Side-chain chemistry of a minibinder against recombinase NinB

The target was the recombinase NinB, or possibly one domain of it. Its site combined a helical surface, rich in aromatic side chains and bordered by charged ones, with neighbouring loop and strand residues.

Target sequence: MKVQITSNVINGNLKRNRSEILETIKSFEGRDVLITFEKPKKKRSNNQNSYYWGIIVPITKQAIKIEWGEVWSSEKVHDFYKMQFNTIEIVNEKTGEVINVPKSTTENTTTDQEKYHSQIREFLKEWFNVEVPLPNEDLTLNL

Starting minibinder, 94 residues: MEEREREERGERVAEKLIRKAKKAKTIEELIQLAYIPLYIEDLRSDQLSEIAEELRKKQREIASKRRRSGGGGFFVKAIILEALIDRLLSSAAR

All structures and outcomes here were computed, and no effect on binding was tested by experiment.

Initially, binder helix 1 lay against target Trp68, Glu126 and Trp127, while helix 2 reached Phe80, Phe123 and their neighbours. The following binder loop met target Glu70 and Lys76, and helix 4 rested on the target's strands. Each candidate was made by mutating the template, meaning the best design so far.

1. The candidate with R9M, Y39F, I40N and I79M ranked worse than the starting template. Binder Arg9 and Ile40 had touched target Trp68, binder Tyr39 had hydrogen-bonded to target Asp79, and binder Ile79 had met target Val98. Polar asparagine may have been a poor partner for tryptophan, but the candidate could not be placed reliably, leaving its contacts unknown.

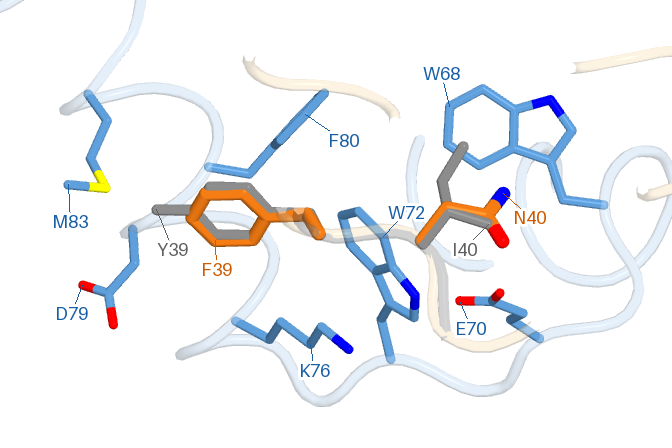
Y39F and I40N near target Trp68, Trp72 and Asp79, with old side chains gray, new ones orange and target residues blue. The close-ups each come from a single predicted structure, whose polar contacts are dashed; a bond that most other predictions lack is treated as absent in the text.

2. With R9M, L17N and L33S, the design scored far below the template. Binder Leu17 and Leu33 had both leaned on target Trp127. No dependable binding pose emerged, although exchanging leucines for small polar residues plausibly removed hydrophobic cover from that ring.

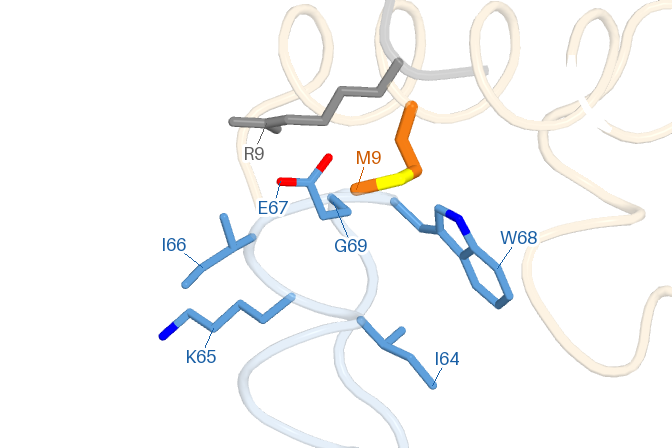
R9M, laid onto the template's pose, near target Ile66, Glu67, Trp68 and Gly69.

3. Combining K20R, Y35F, Y39L and D42E gave a candidate predicted to bind far worse. Binder Lys20 had formed a salt bridge with target Glu126, and binder Tyr35 and Tyr39 had hydrogen-bonded to target Asn100 and Asp79, respectively. The mutations preserved charge but removed both hydroxyls and one aromatic ring. With the pose uncertain, no single loss could be blamed.

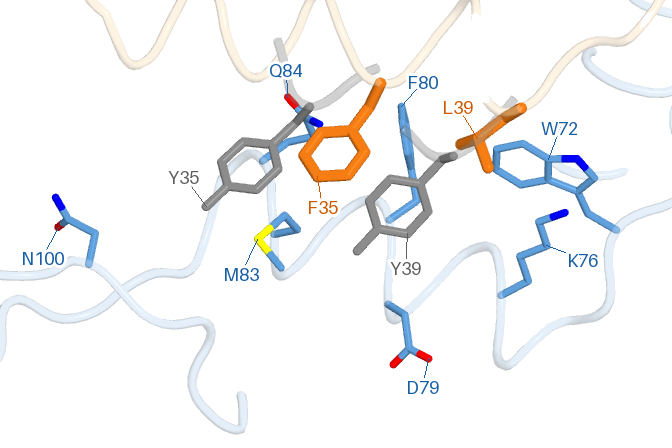
Y39L and Y35F with target Trp72, Asp79, Phe80, Met83 and Asn100.

4. The candidate carrying D42G, Q59K and I79G ranked better and became the template. Binder Asp42 had held a negative charge near target Glu70. Glycine kept the backbone hydrogen bond to that residue without the charge, which probably eased repulsion. Binder position 59 made no lasting contact before or after, and position 79 lost its contact with target Val98, which thus seemed dispensable.

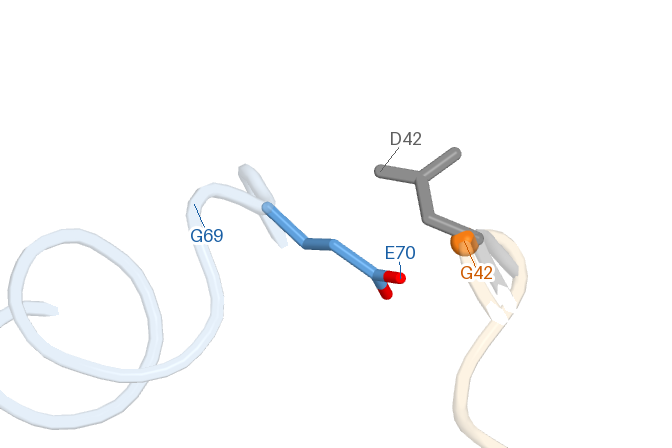
D42G beside target Gly69 and Glu70.

5. After R9K, K20F, I36L and Y39D, the modelled interface deteriorated sharply. No trustworthy pose remained, but the old contacts suggested reasons. Binder Phe20 could not keep the salt bridge to target Glu126, and binder Asp39 put an acid where a ring had met target Asp79 and Phe80. Leucine also reshaped binder position 36, previously nestled among target Trp68, Phe80, Phe123 and Trp127.

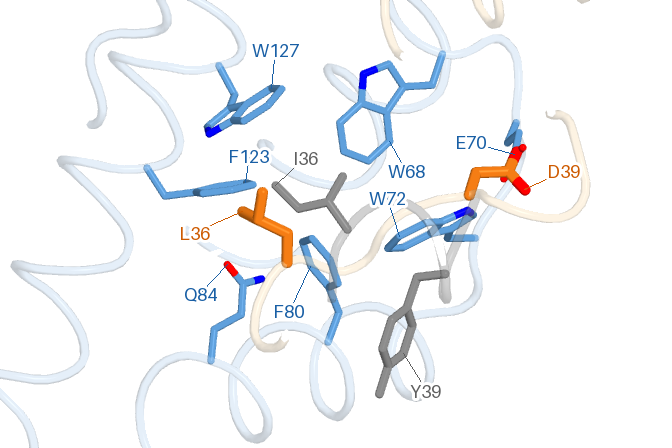
I36L and Y39D, overlaid on the template's pose, with target Trp68, Trp72, Phe80 and Phe123.

6. The Q32L, L33M and Y35S candidate was far inferior by the score. On the binder, leucine could not reproduce a side-chain hydrogen bond from Gln32 to target Gln84, and serine offered target Met83 much less surface than tyrosine had. Methionine also changed the shape offered to target Trp127. These remained possible causes, since the new arrangement was unresolved.

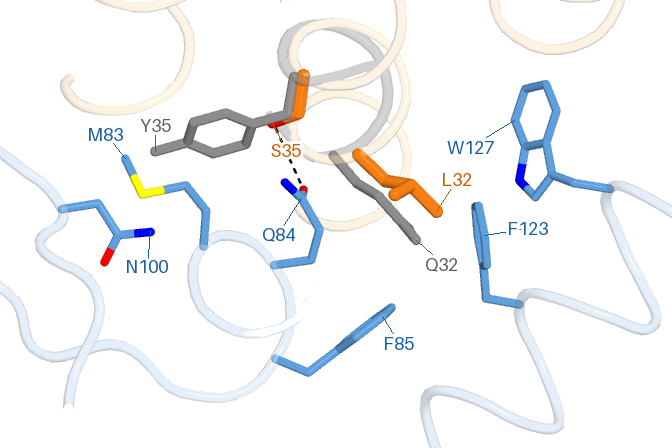
Q32L and Y35S with target Met83, Gln84, Phe85 and Asn100.

7. Mutations V13I, Y39F, I40L and F75I left the ranking about the same and were not kept. Binder Phe39 lost the hydrogen bond to target Asp79 but retained tyrosine's packing and added target Met83. Binder Ile13 and Leu40 still covered target Trp68, and binder position 75 stayed out of steady contact. Helix 1 lost hydrogen bonds to the target backbone, so gains and losses may have cancelled.

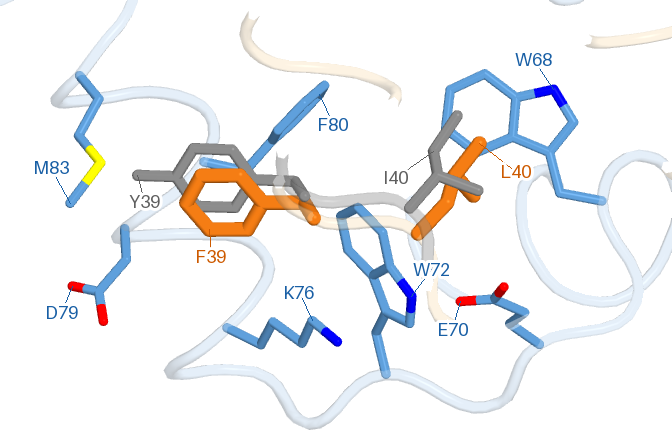
Y39F and I40L with target Trp68, Glu70, Asp79 and Met83.

8. Together, R12K, V13Y, E41S and I80Y scored far below the template. Binder Arg12 had only grazed target Glu67, whereas binder Glu41 had made a salt bridge to target Lys76 that serine could not supply. The tyrosines may also have crowded target Trp68 and Asn100, though the model gave no reliable placement to check this.

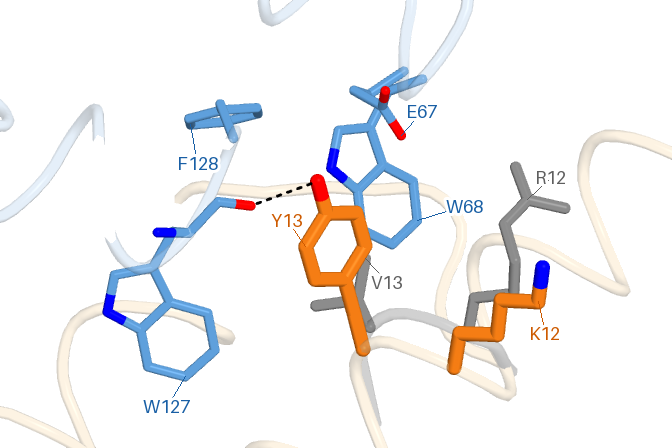
V13Y and R12K near target Glu67, Trp68, Trp127 and Phe128.

9. The pair L33I and I40L ranked roughly level with the template, which stayed in place. Binder Ile33 still touched target Trp127, and binder Leu40 kept target Trp68 while reaching Glu70. Elsewhere, some packing was gained while helix 1 lost hydrogen bonds. Similar hydrophobic side chains appeared tolerable in this setting.

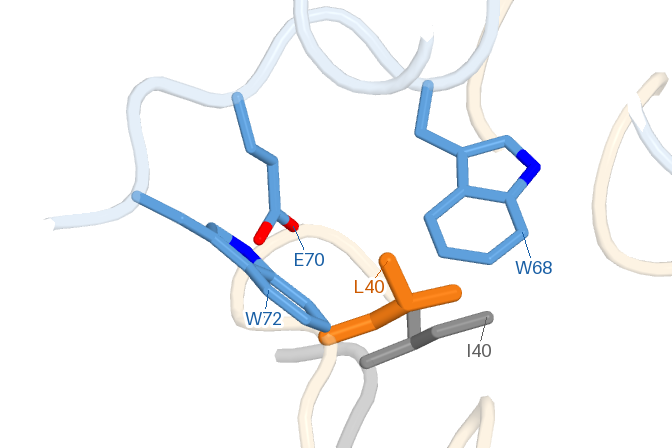
I40L beside target Trp68, Glu70 and Trp72.

10. With I31K and Y39F, the modelled interface improved, and both mutations were carried forward. Binder Phe39 again gave up the hydrogen bond to target Asp79 while lying against target Trp72, Lys76, Asp79, Phe80 and now Met83. The ring therefore seemed more important than the hydroxyl. Binder Lys31 brushed target Asn100, where isoleucine had made no steady contact. Neither mutation was tested alone, so neither could take the credit.

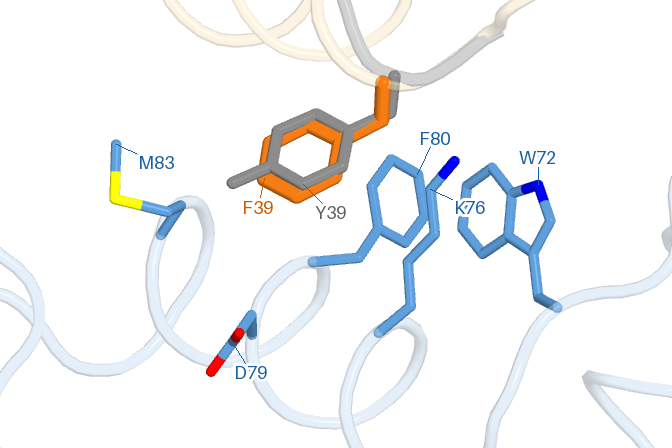
Y39F among target Trp72, Lys76, Asp79, Phe80 and Met83.

11. The candidate with K16Q, K20Q and E41K ranked far worse. Binder Gln16 still touched target Trp127 but lost a hydrogen bond to the backbone of target Glu126. Binder Gln20 reduced the salt bridge with that glutamate to a hydrogen bond, and binder Lys41 lost the bridge to target Lys76. Losing these charge pairs probably outweighed a new one between binder Lys23 and target Glu126.

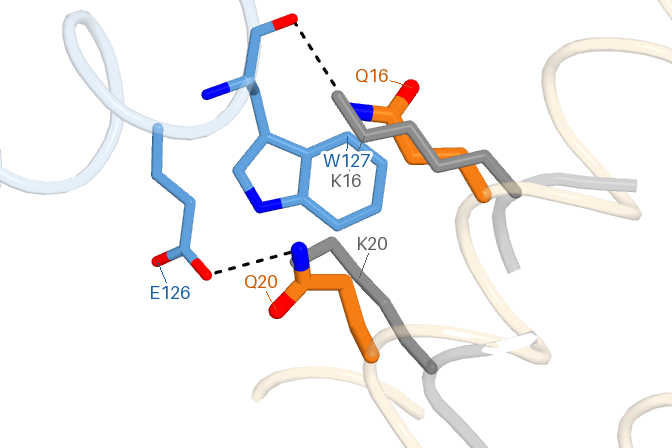
K20Q and K16Q beside target Glu126 and Trp127.

12. Predicted binding was far worse with L17H, L33N, I36V and I40E. All the replaced binder residues had rested on target Trp68 or Trp127, and Ile36 on both. The complex could not be modelled with confidence, but making these side chains smaller or polar likely undermined the hydrophobic centre of the interface.

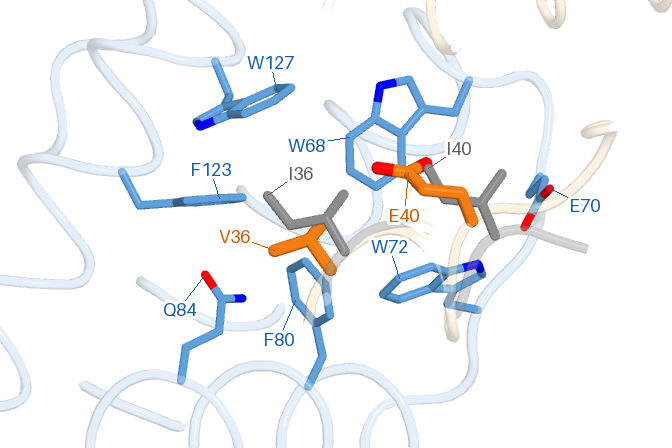
I36V and I40E, superimposed on the template's pose, with target Trp68, Glu70, Phe80 and Trp127.

13. The combination V13I, Y35N and E41D scored above the template and replaced it. Binder Asn35 kept the contact with target Met83 and gained packing and a hydrogen bond with target Gln84, although binder Gln32 lost a hydrogen bond there. Binder Ile13 stayed on target Trp68. Binder Asp41 preserved the salt bridge to target Lys76 and remained near the like charge of target Glu70. The new contacts at binder position 35 were a plausible, unisolated cause.

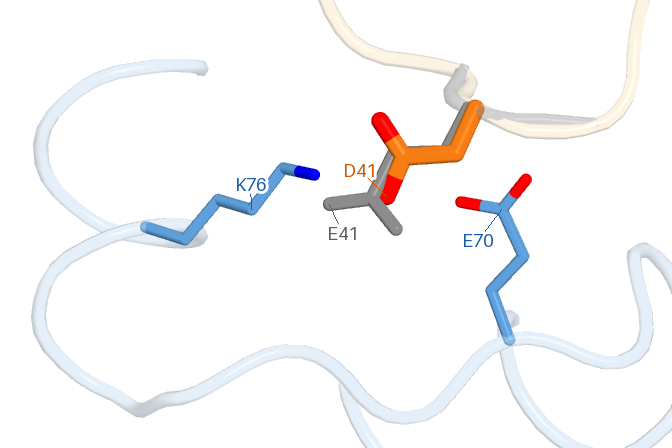
E41D with target Glu70 and Lys76.

14. The G10M, K16E, Q32Y and I80G candidate was superior by the score and became the template. Binder Tyr32 kept a backbone hydrogen bond to target Gln84, added packing against target Gln84, Phe85 and Phe123, and hydrogen-bonded to target Glu126 and Trp127. A ring with a polar tip seemed well suited to this mixed surface, though much else changed. Binder Met10 reached target Glu70, while binder Glu16 touched target Trp127 without the former hydrogen bond. Binder Gly80 traded strand packing for a backbone hydrogen bond to target Asn100, and binder Lys31 engaged target Glu89 and Asn100.

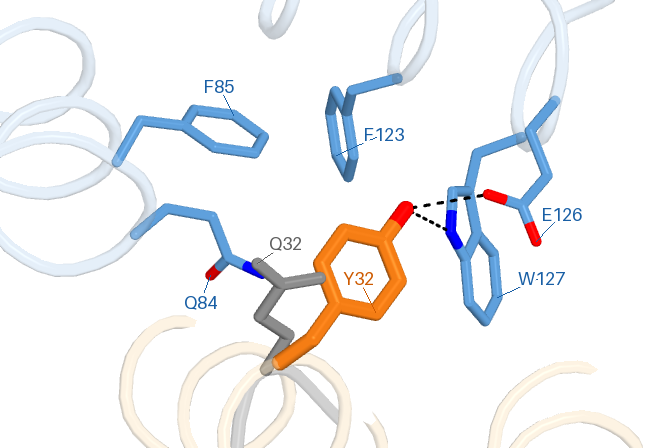
Q32Y among target Gln84, Phe85, Phe123, Glu126 and Trp127.

15. Adding I40L and R56Q made the design rank worse. Binder Leu40 touched target Trp68 as isoleucine had, binder Ile36 regained contact with that ring, and binder position 56 had no stable target partner in either form. The contacts did not explain the decline.

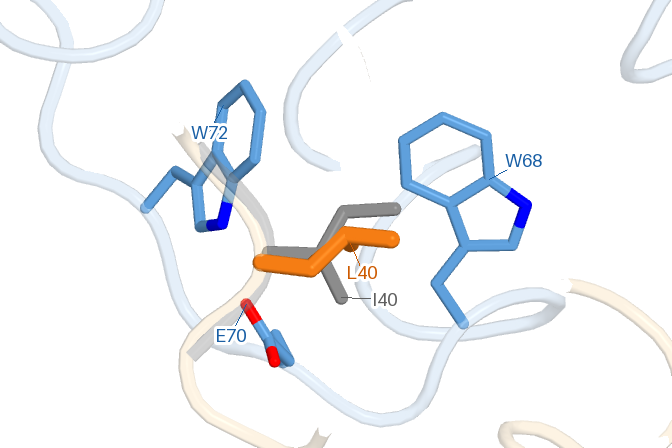
I40L with target Trp68, Glu70 and Trp72.

16. Under E16Y, L17V, K31A and D41Y, the modelled interface deteriorated greatly. Binder Tyr16 and Val17 still met target Trp127. However, binder Ala31 lost the salt bridge to target Glu89 and the hydrogen bond to target Asn100, while binder Tyr41 lost the bridge to target Lys76. The added packing of tyrosine on target Glu70 apparently could not replace these polar interactions.

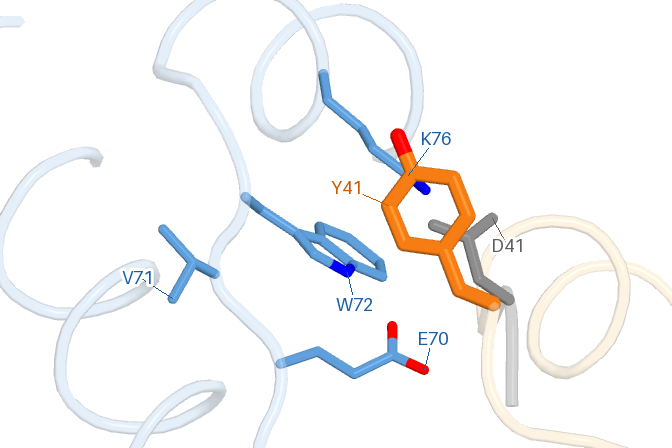
D41Y near target Glu70, Val71, Trp72 and Lys76.

The best design overall was candidate 14, which ranked far better than the start and had a confidently predicted interface. It carried G10M, V13I, K16E, I31K, Q32Y, Y35N, Y39F, E41D, D42G, Q59K, I79G and I80G.

Final sequence: MEEREREERMERIAEELIRKAKKAKTIEELKYLANIPLFIDGLRSDQLSEIAEELRKKKREIASKRRRSGGGGFFVKAGGLEALIDRLLSSAAR

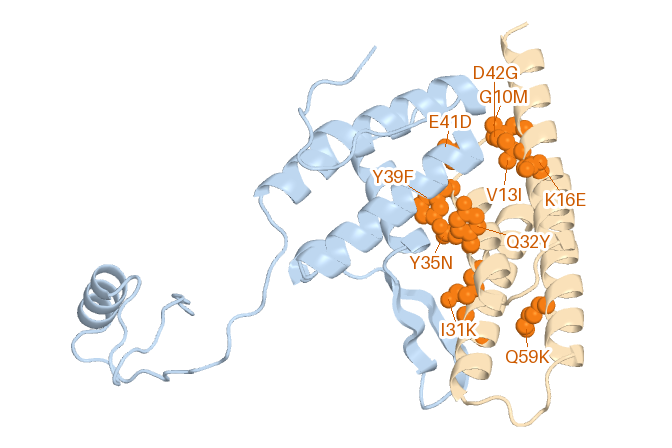
The whole final complex, with the target pale blue, the binder pale orange and side chains that differ from the start as orange spheres.

Because mutations came in groups, the preferences of single positions remained inferences. The predictions favored a hydrophobic centre, with aliphatic residues at binder positions 13, 17, 36 and 40 covering target Trp68, Phe80, Phe123 and Trp127. They also favored aromatic rings beside it: binder Phe39 against target Trp72, Phe80 and Met83, and binder Tyr32 against target Phe85 and Phe123.

Around that centre, the predictions favored matched polar partners: binder Lys20 for target Glu126, binder Lys31 for target Glu89, an acid at binder position 41 for target Lys76, and binder Asn35 for target Gln84. Glycine sufficed at binder positions 42 and 80, where the backbone made the hydrogen bonds. The binder changes to avoid, by these predictions, were polar residues at 17, 33 or 40, loss of the ring at 39, removal of the salt bridges, and probably an acid at 42 beside target Glu70.